Biochemist: What surface of the target, a bacterial DUF7336 domain-containing protein, does this nanobody cover?

Structural biologist: It covers strands and neighbouring helices, where hydrophobic side chains lie among charged ones. All structures and binding changes here are computed predictions, not measurements.

Biochemist: The target sequence is MKYVYLLQHSYEYEYKGEIFDEIKIIGVFATKENAEKVIDKYNSLPGFKDHPLECFHIDKFEVDNISSWDEGFLKWEDAY

The starting binder, our first template, is numbered sequentially rather than by an antibody scheme: EVQLVESGGGLVQAGGSLRLSCVASGITIIYSEGAWYRQPPGNERDWVATIRALRPTYADSVKGRFTVSRDNAKNTLYLQMNSLEPEDTATYYCWDSLDDIWGQGTLVTVSS

Predicted complex (target, then binder):
């Protein structure tokens, strides 16, 4: 089984009364440890340093594996 | 050396509250998706709540009653359970997505 680790940074912000997401993909890594090493460097950079460490998150994916949506999806109007 | 340890389970009357803790050792959990699952007696393990970054999500059966959170300084995942019902009786497990490990479980029994 081969896995990769996706490192992202995300947070919500409010603009004119509405909630938006700011999402950045930082990189894809072969190991969790390699992704974690990058966080300290990025947390020192402008923008990143102004947000909680929890805004960094790592997701694990199995290479060549279908992990979801294997029955399709419903439109918003059809979910009821 | 790497483990998750749940605590805070026990016997509680319907309508009561409990707070479960899951302490991680040998790994850092603040960057991973963390989750709570429960296994009612004689049944399969069911998803309860997930926290990823600062965003929690909940199963419909617990929404509004349960709150998942974590304390990064303590490397700990929490589940605050309010308005408990007998149907909430189960062994509760925490799970860390990046290392794909489970805790031992903590038993919650809700009496009517």

After I30->F/Y31->E/L98->V in the binder, does binding go down?

Structural biologist: Yes, predicted binding drops sharply, and no reliable pose emerges. In the template, CDR1's Y31 lies against target I39, L53, F56 and I58, while CDR3's L98 touches target Y5, K32 and I58 through K60. Burying glutamate among those hydrophobic residues is probably costly, though I30, at their edge, and L98 change too.

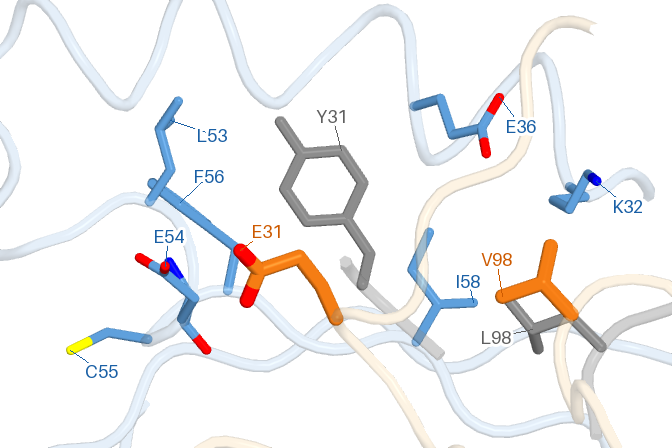
Y31->E/L98->V laid onto the template's pose near target K32, L53, F56 and I58, with old side chains gray, new ones orange and target residues blue. These views use one predicted model apiece and draw its polar contacts as dashes; only those that persist from model to model count as bonds in the text.

Biochemist: Is Y31->A alone worth it?

Structural biologist: Probably not; binding is predicted to fall. Alanine keeps the backbone hydrogen bond to target I58 and adds one to H57, but loses I39, L53 and F56. That suggests the ring's packing matters.

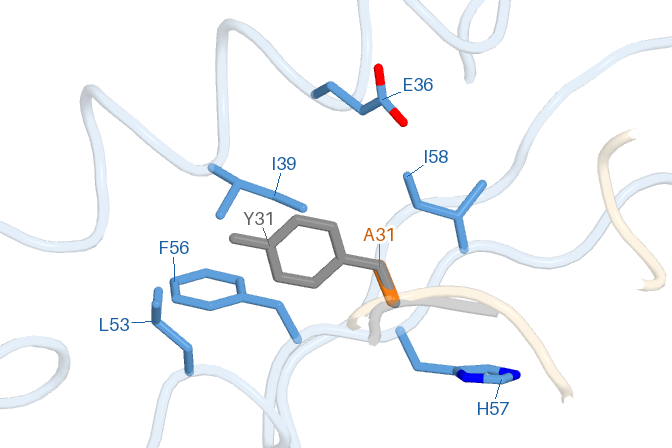
Y31->A beside target I39, L53, F56, H57 and I58.

Biochemist: Is E33->K/R52->Q/L54->R a stronger binder than the template?

Structural biologist: Yes, it is predicted to be stronger, and becomes the template. Lysine at CDR1 position 33 removes a like charge near target D59. In CDR2, Q52 replaces a salt bridge to D59 with a hydrogen bond, and R54 adds target P52 to its contact with E54. A better charge match may explain the gain, but the contributions cannot be separated.

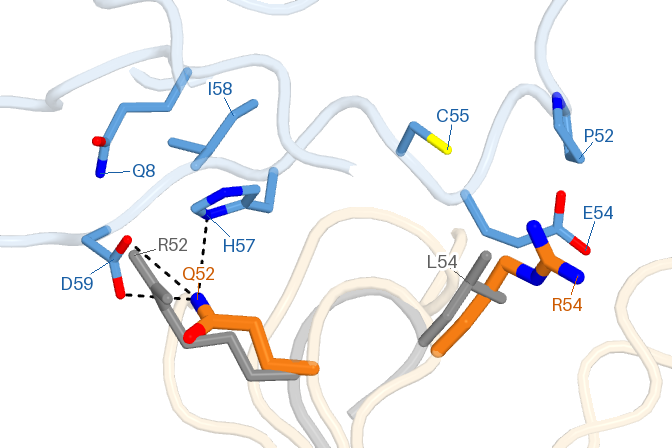
R52->Q/L54->R near target P52, E54, H57 and D59.

Biochemist: Does I27->P/T28->S/Y31->R hurt binding?

Structural biologist: Yes, severely in the prediction, which yields no dependable pose. Binder I27 and T28 only graze the target, so I suspect the charge replacing Y31 on the hydrophobic patch, although proline could also distort CDR1.

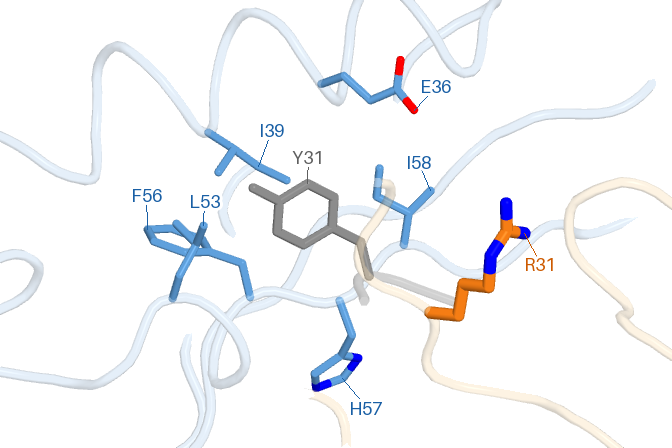
Y31->R by target I39, L53, F56 and I58.

Biochemist: What does I30->V/R55->K/L98->V do to the strength of the complex?

Structural biologist: Nothing notable is predicted, so the template stays. V30 rests against target E54, and CDR2's K55 preserves the salt bridges to target E12 and D21. V98 loses target D59 but keeps Y5, K32 and I58, so a smaller hydrophobic residue seems tolerable in this combination.

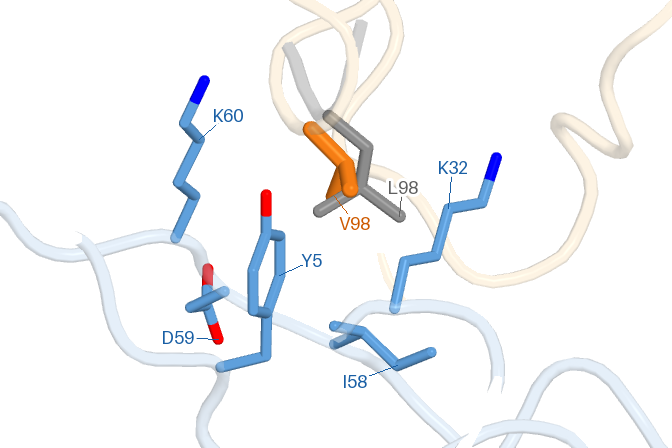
L98->V near target Y5, K32, I58 and D59.

Biochemist: Describe the change in predicted affinity from Y31->W/Q52->R/L98->A.

Structural biologist: Predicted affinity falls steeply. W31 retains the hydrophobic contacts and hydrogen-bonds to the backbone of target L53, while R52 regains the salt bridge to D59. But A98 touches only target K32, giving up Y5, I58 and D59. That lost packing is a plausible cause, though tryptophan's bulk could contribute.

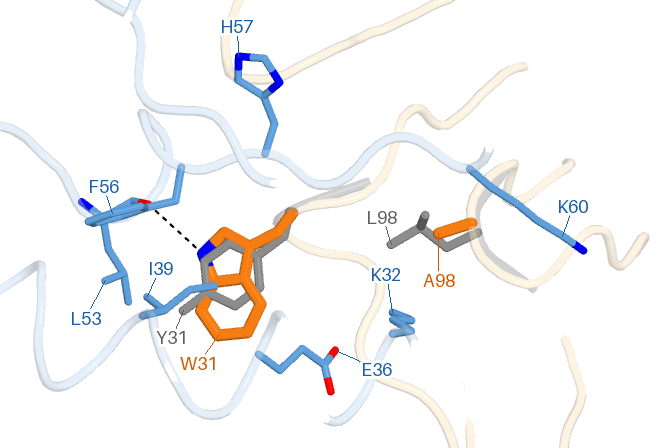
Y31->W/L98->A among target K32, I39, L53 and F56.

Biochemist: With R54->F/L98->A/D99->I, does binding decline?

Structural biologist: Yes, a large loss is predicted, without a credible pose. The mutant removes binder D99's salt bridge to target K32, shortens L98 and takes away the positive charge beside target E54. Any of these could matter.

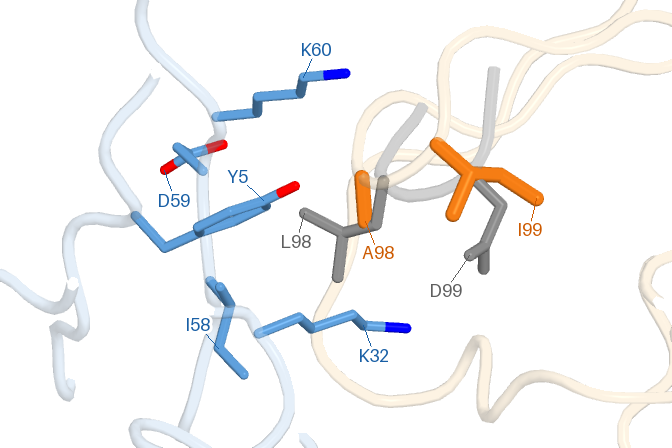
L98->A/D99->I near target Y5, K32 and I58.

Biochemist: Is there value in T28->K/R55->K/D100->E?

Structural biologist: Probably, yes. A gain in binding is predicted, and this becomes the template. CDR3's E100 forms a salt bridge with target K60, where the shorter aspartate had no stable contact. K55 still pairs with target E12 and D21, and K28 makes no lasting contact. The extra reach of E100 is a likely explanation, but it isn't tested alone.

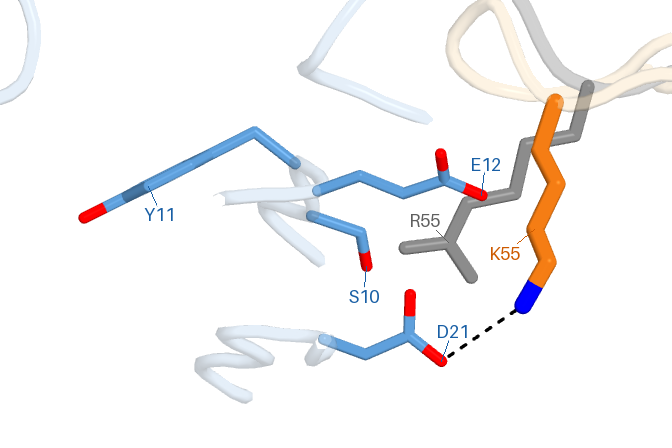
R55->K beside target E12 and D21.

Biochemist: Does Q52->H/R54->L/K55->R bind more strongly than the template?

Structural biologist: No, it is predicted to be weaker, although the contacts hardly explain why. H52 still hydrogen-bonds to target H57 and D59, L54 touches P52 and E54, and R55 keeps its salt bridges with less packing on E12. Losing the positive charge near target E54 may contribute.

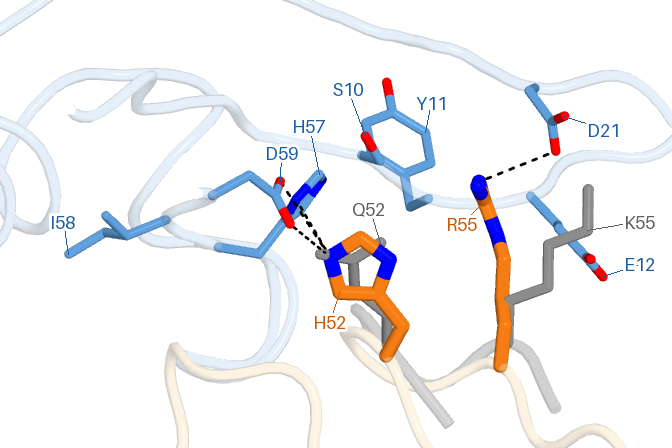
Q52->H/K55->R near target E12, D21, H57 and D59.

Biochemist: Is I30->W/S32->P/R54->G harmful to binding?

Structural biologist: Yes, predicted binding collapses, and the binder cannot be placed with confidence. Tryptophan may crowd target L53 and E54, where I30 sits. Proline could bend the backbone next to binder Y31, and glycine removes the side chain that meets target P52 and E54.

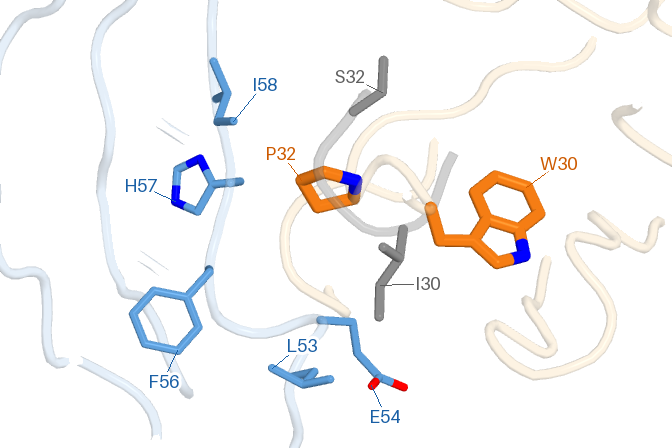
I30->W/S32->P laid onto the template's pose near target L53, E54 and I58.

Biochemist: How does I27->V affect the complex's strength?

Structural biologist: Predicted strength barely moves, and we keep the template. Binder I27 has no persistent contact and valine merely brushes target K32, as expected of a peripheral position.

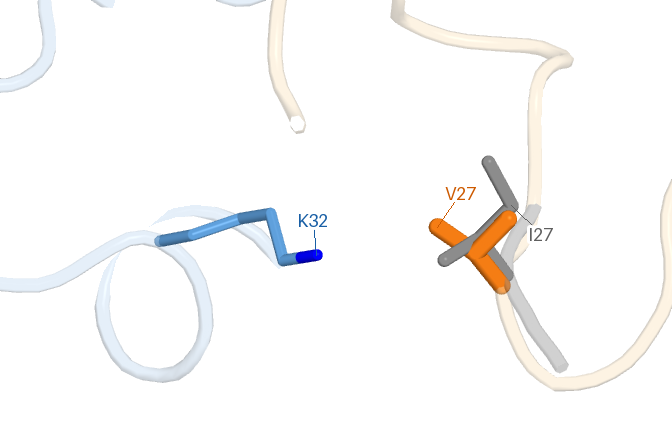
I27->V near target K32.

Biochemist: What happens to predicted affinity with S97->G?

Structural biologist: Predicted affinity rises, making this the template. Neither residue has a steady contact with the target, so contacts don't explain it. Glycine might let CDR3 settle more comfortably around neighbouring L98, but that is conjecture.

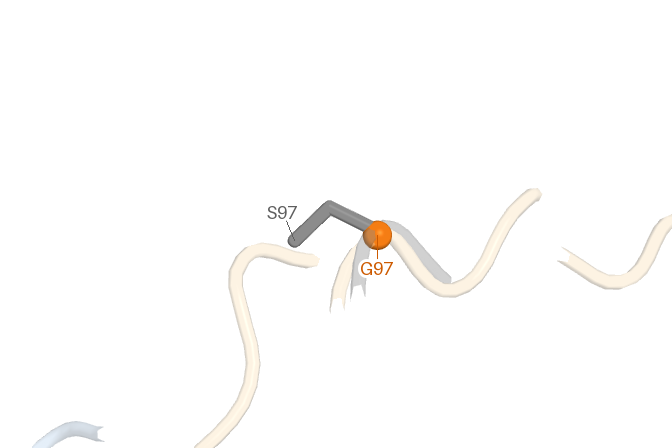
S97->G, with no target residue close enough to draw.

Biochemist: Does binding go down after I30->L/R54->K/L98->I?

Structural biologist: Yes, far down in the prediction. L30 keeps the same partners, but K54 loses the salt bridge that R54 makes with target E54 in this template, and I98 loses target Y5. Shape may matter even between similar residues, though these modest changes don't fully account for so large a fall.

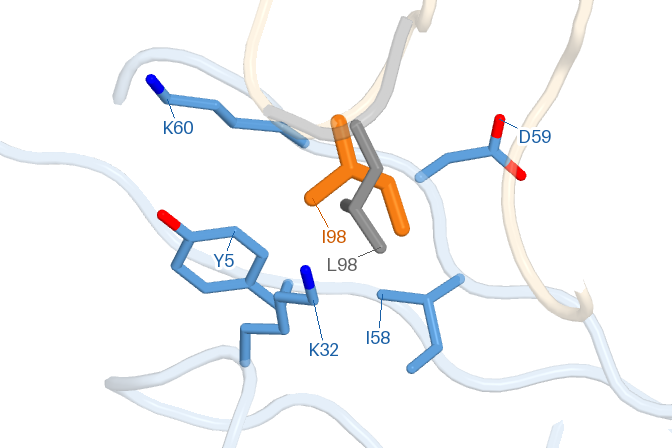
L98->I near target Y5, K32 and I58.

Biochemist: Would Y31->Q/R54->V/K55->N pay off?

Structural biologist: Probably not; binding is predicted to fall heavily. Q31 keeps the backbone bond to target I58 but loses E36 and L53. Neutral V54 and N55 give up the salt bridges to target E54, E12 and D21, so both packing and charge pairing appear to suffer.

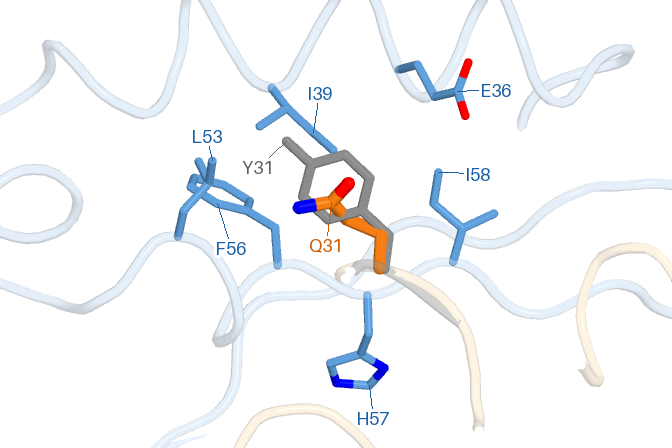
Y31->Q beside target E36, I39, L53 and F56.

Biochemist: Is Y31->F/A53->F/K55->H stronger than the template?

Structural biologist: No, it is predicted to be much weaker, with no trustworthy pose. Binder A53 sits against target C55 and H57, where a ring may not fit. Histidine, mostly neutral, is a poor substitute for lysine beside target E12 and D21, and position 31 loses its hydroxyl.

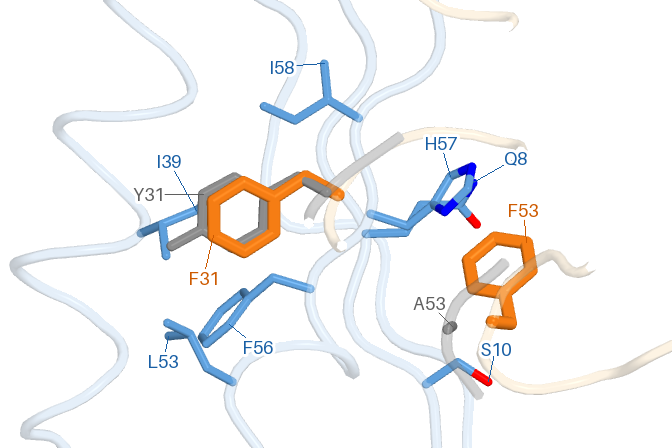
Y31->F/A53->F near target I39, L53, F56 and H57.

Biochemist: Does I30->V/Y31->F/L98->G impair binding?

Structural biologist: Yes, greatly, according to the prediction. V30 loses target L53, while F31 keeps the hydrophobic patch but loses E36. G98 only skims the target, and binder E100's salt bridge to K60 disappears. Removing the leucine probably loosens CDR3, although that mutation isn't isolated.

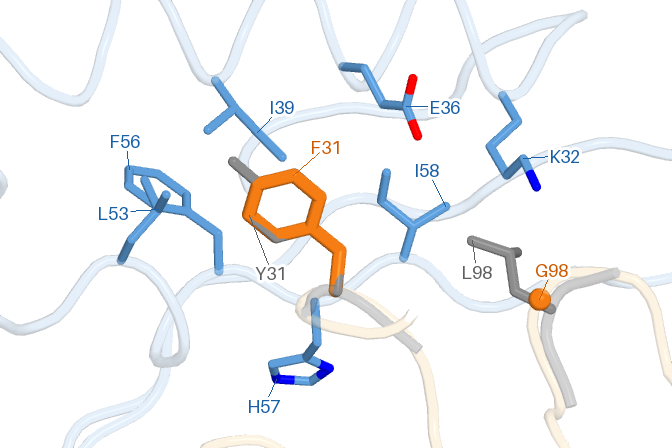
Y31->F/L98->G near target K32, E36, F56 and I58.

Biochemist: Which design is best overall?

Structural biologist: The one carrying T28->K/E33->K/R52->Q/L54->R/R55->K/S97->G/D100->E. It is predicted to bind far better than the start, with moderate confidence in the interface. Its sequence is EVQLVESGGGLVQAGGSLRLSCVASGIKIIYSKGAWYRQPPGNERDWVATIQARKPTYADSVKGRFTVSRDNAKNTLYLQMNSLEPEDTATYYCWDGLDEIWGQGTLVTVSS

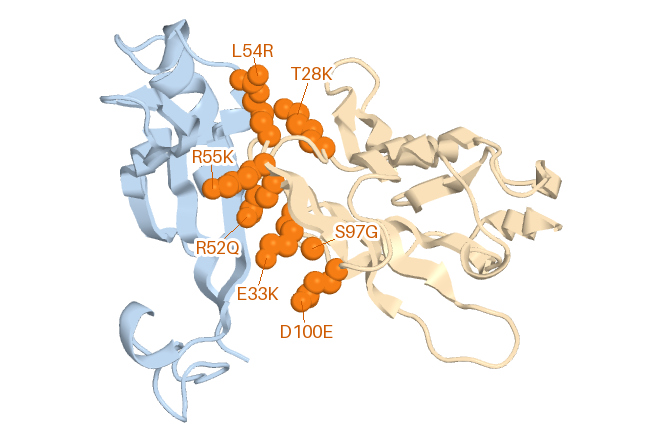
The final complex, with the target pale blue, the binder pale orange and side chains that differ from the start as orange spheres.

Biochemist: So what does this target want from a binder?

Structural biologist: The predictions favor tyrosine at binder position 31, covering target I39, L53, F56 and I58, and leucine at 98 against target Y5, K32 and I58, with valine tolerated in one combination. Around these they favor complementary charges: binder R54 for target E54, K55 for E12 and D21, D99 for K32 and E100 for K60. Binder Q52 and N72 supply hydrogen bonds to target D59 and E54, and glycine is preferred at binder position 97.

They disfavor alanine at 31. On weaker evidence from combined mutations, avoid charge at 31, tiny residues at 98, bulky rings at 30 or 53, proline in CDR1, and neutral residues at 54 or 55.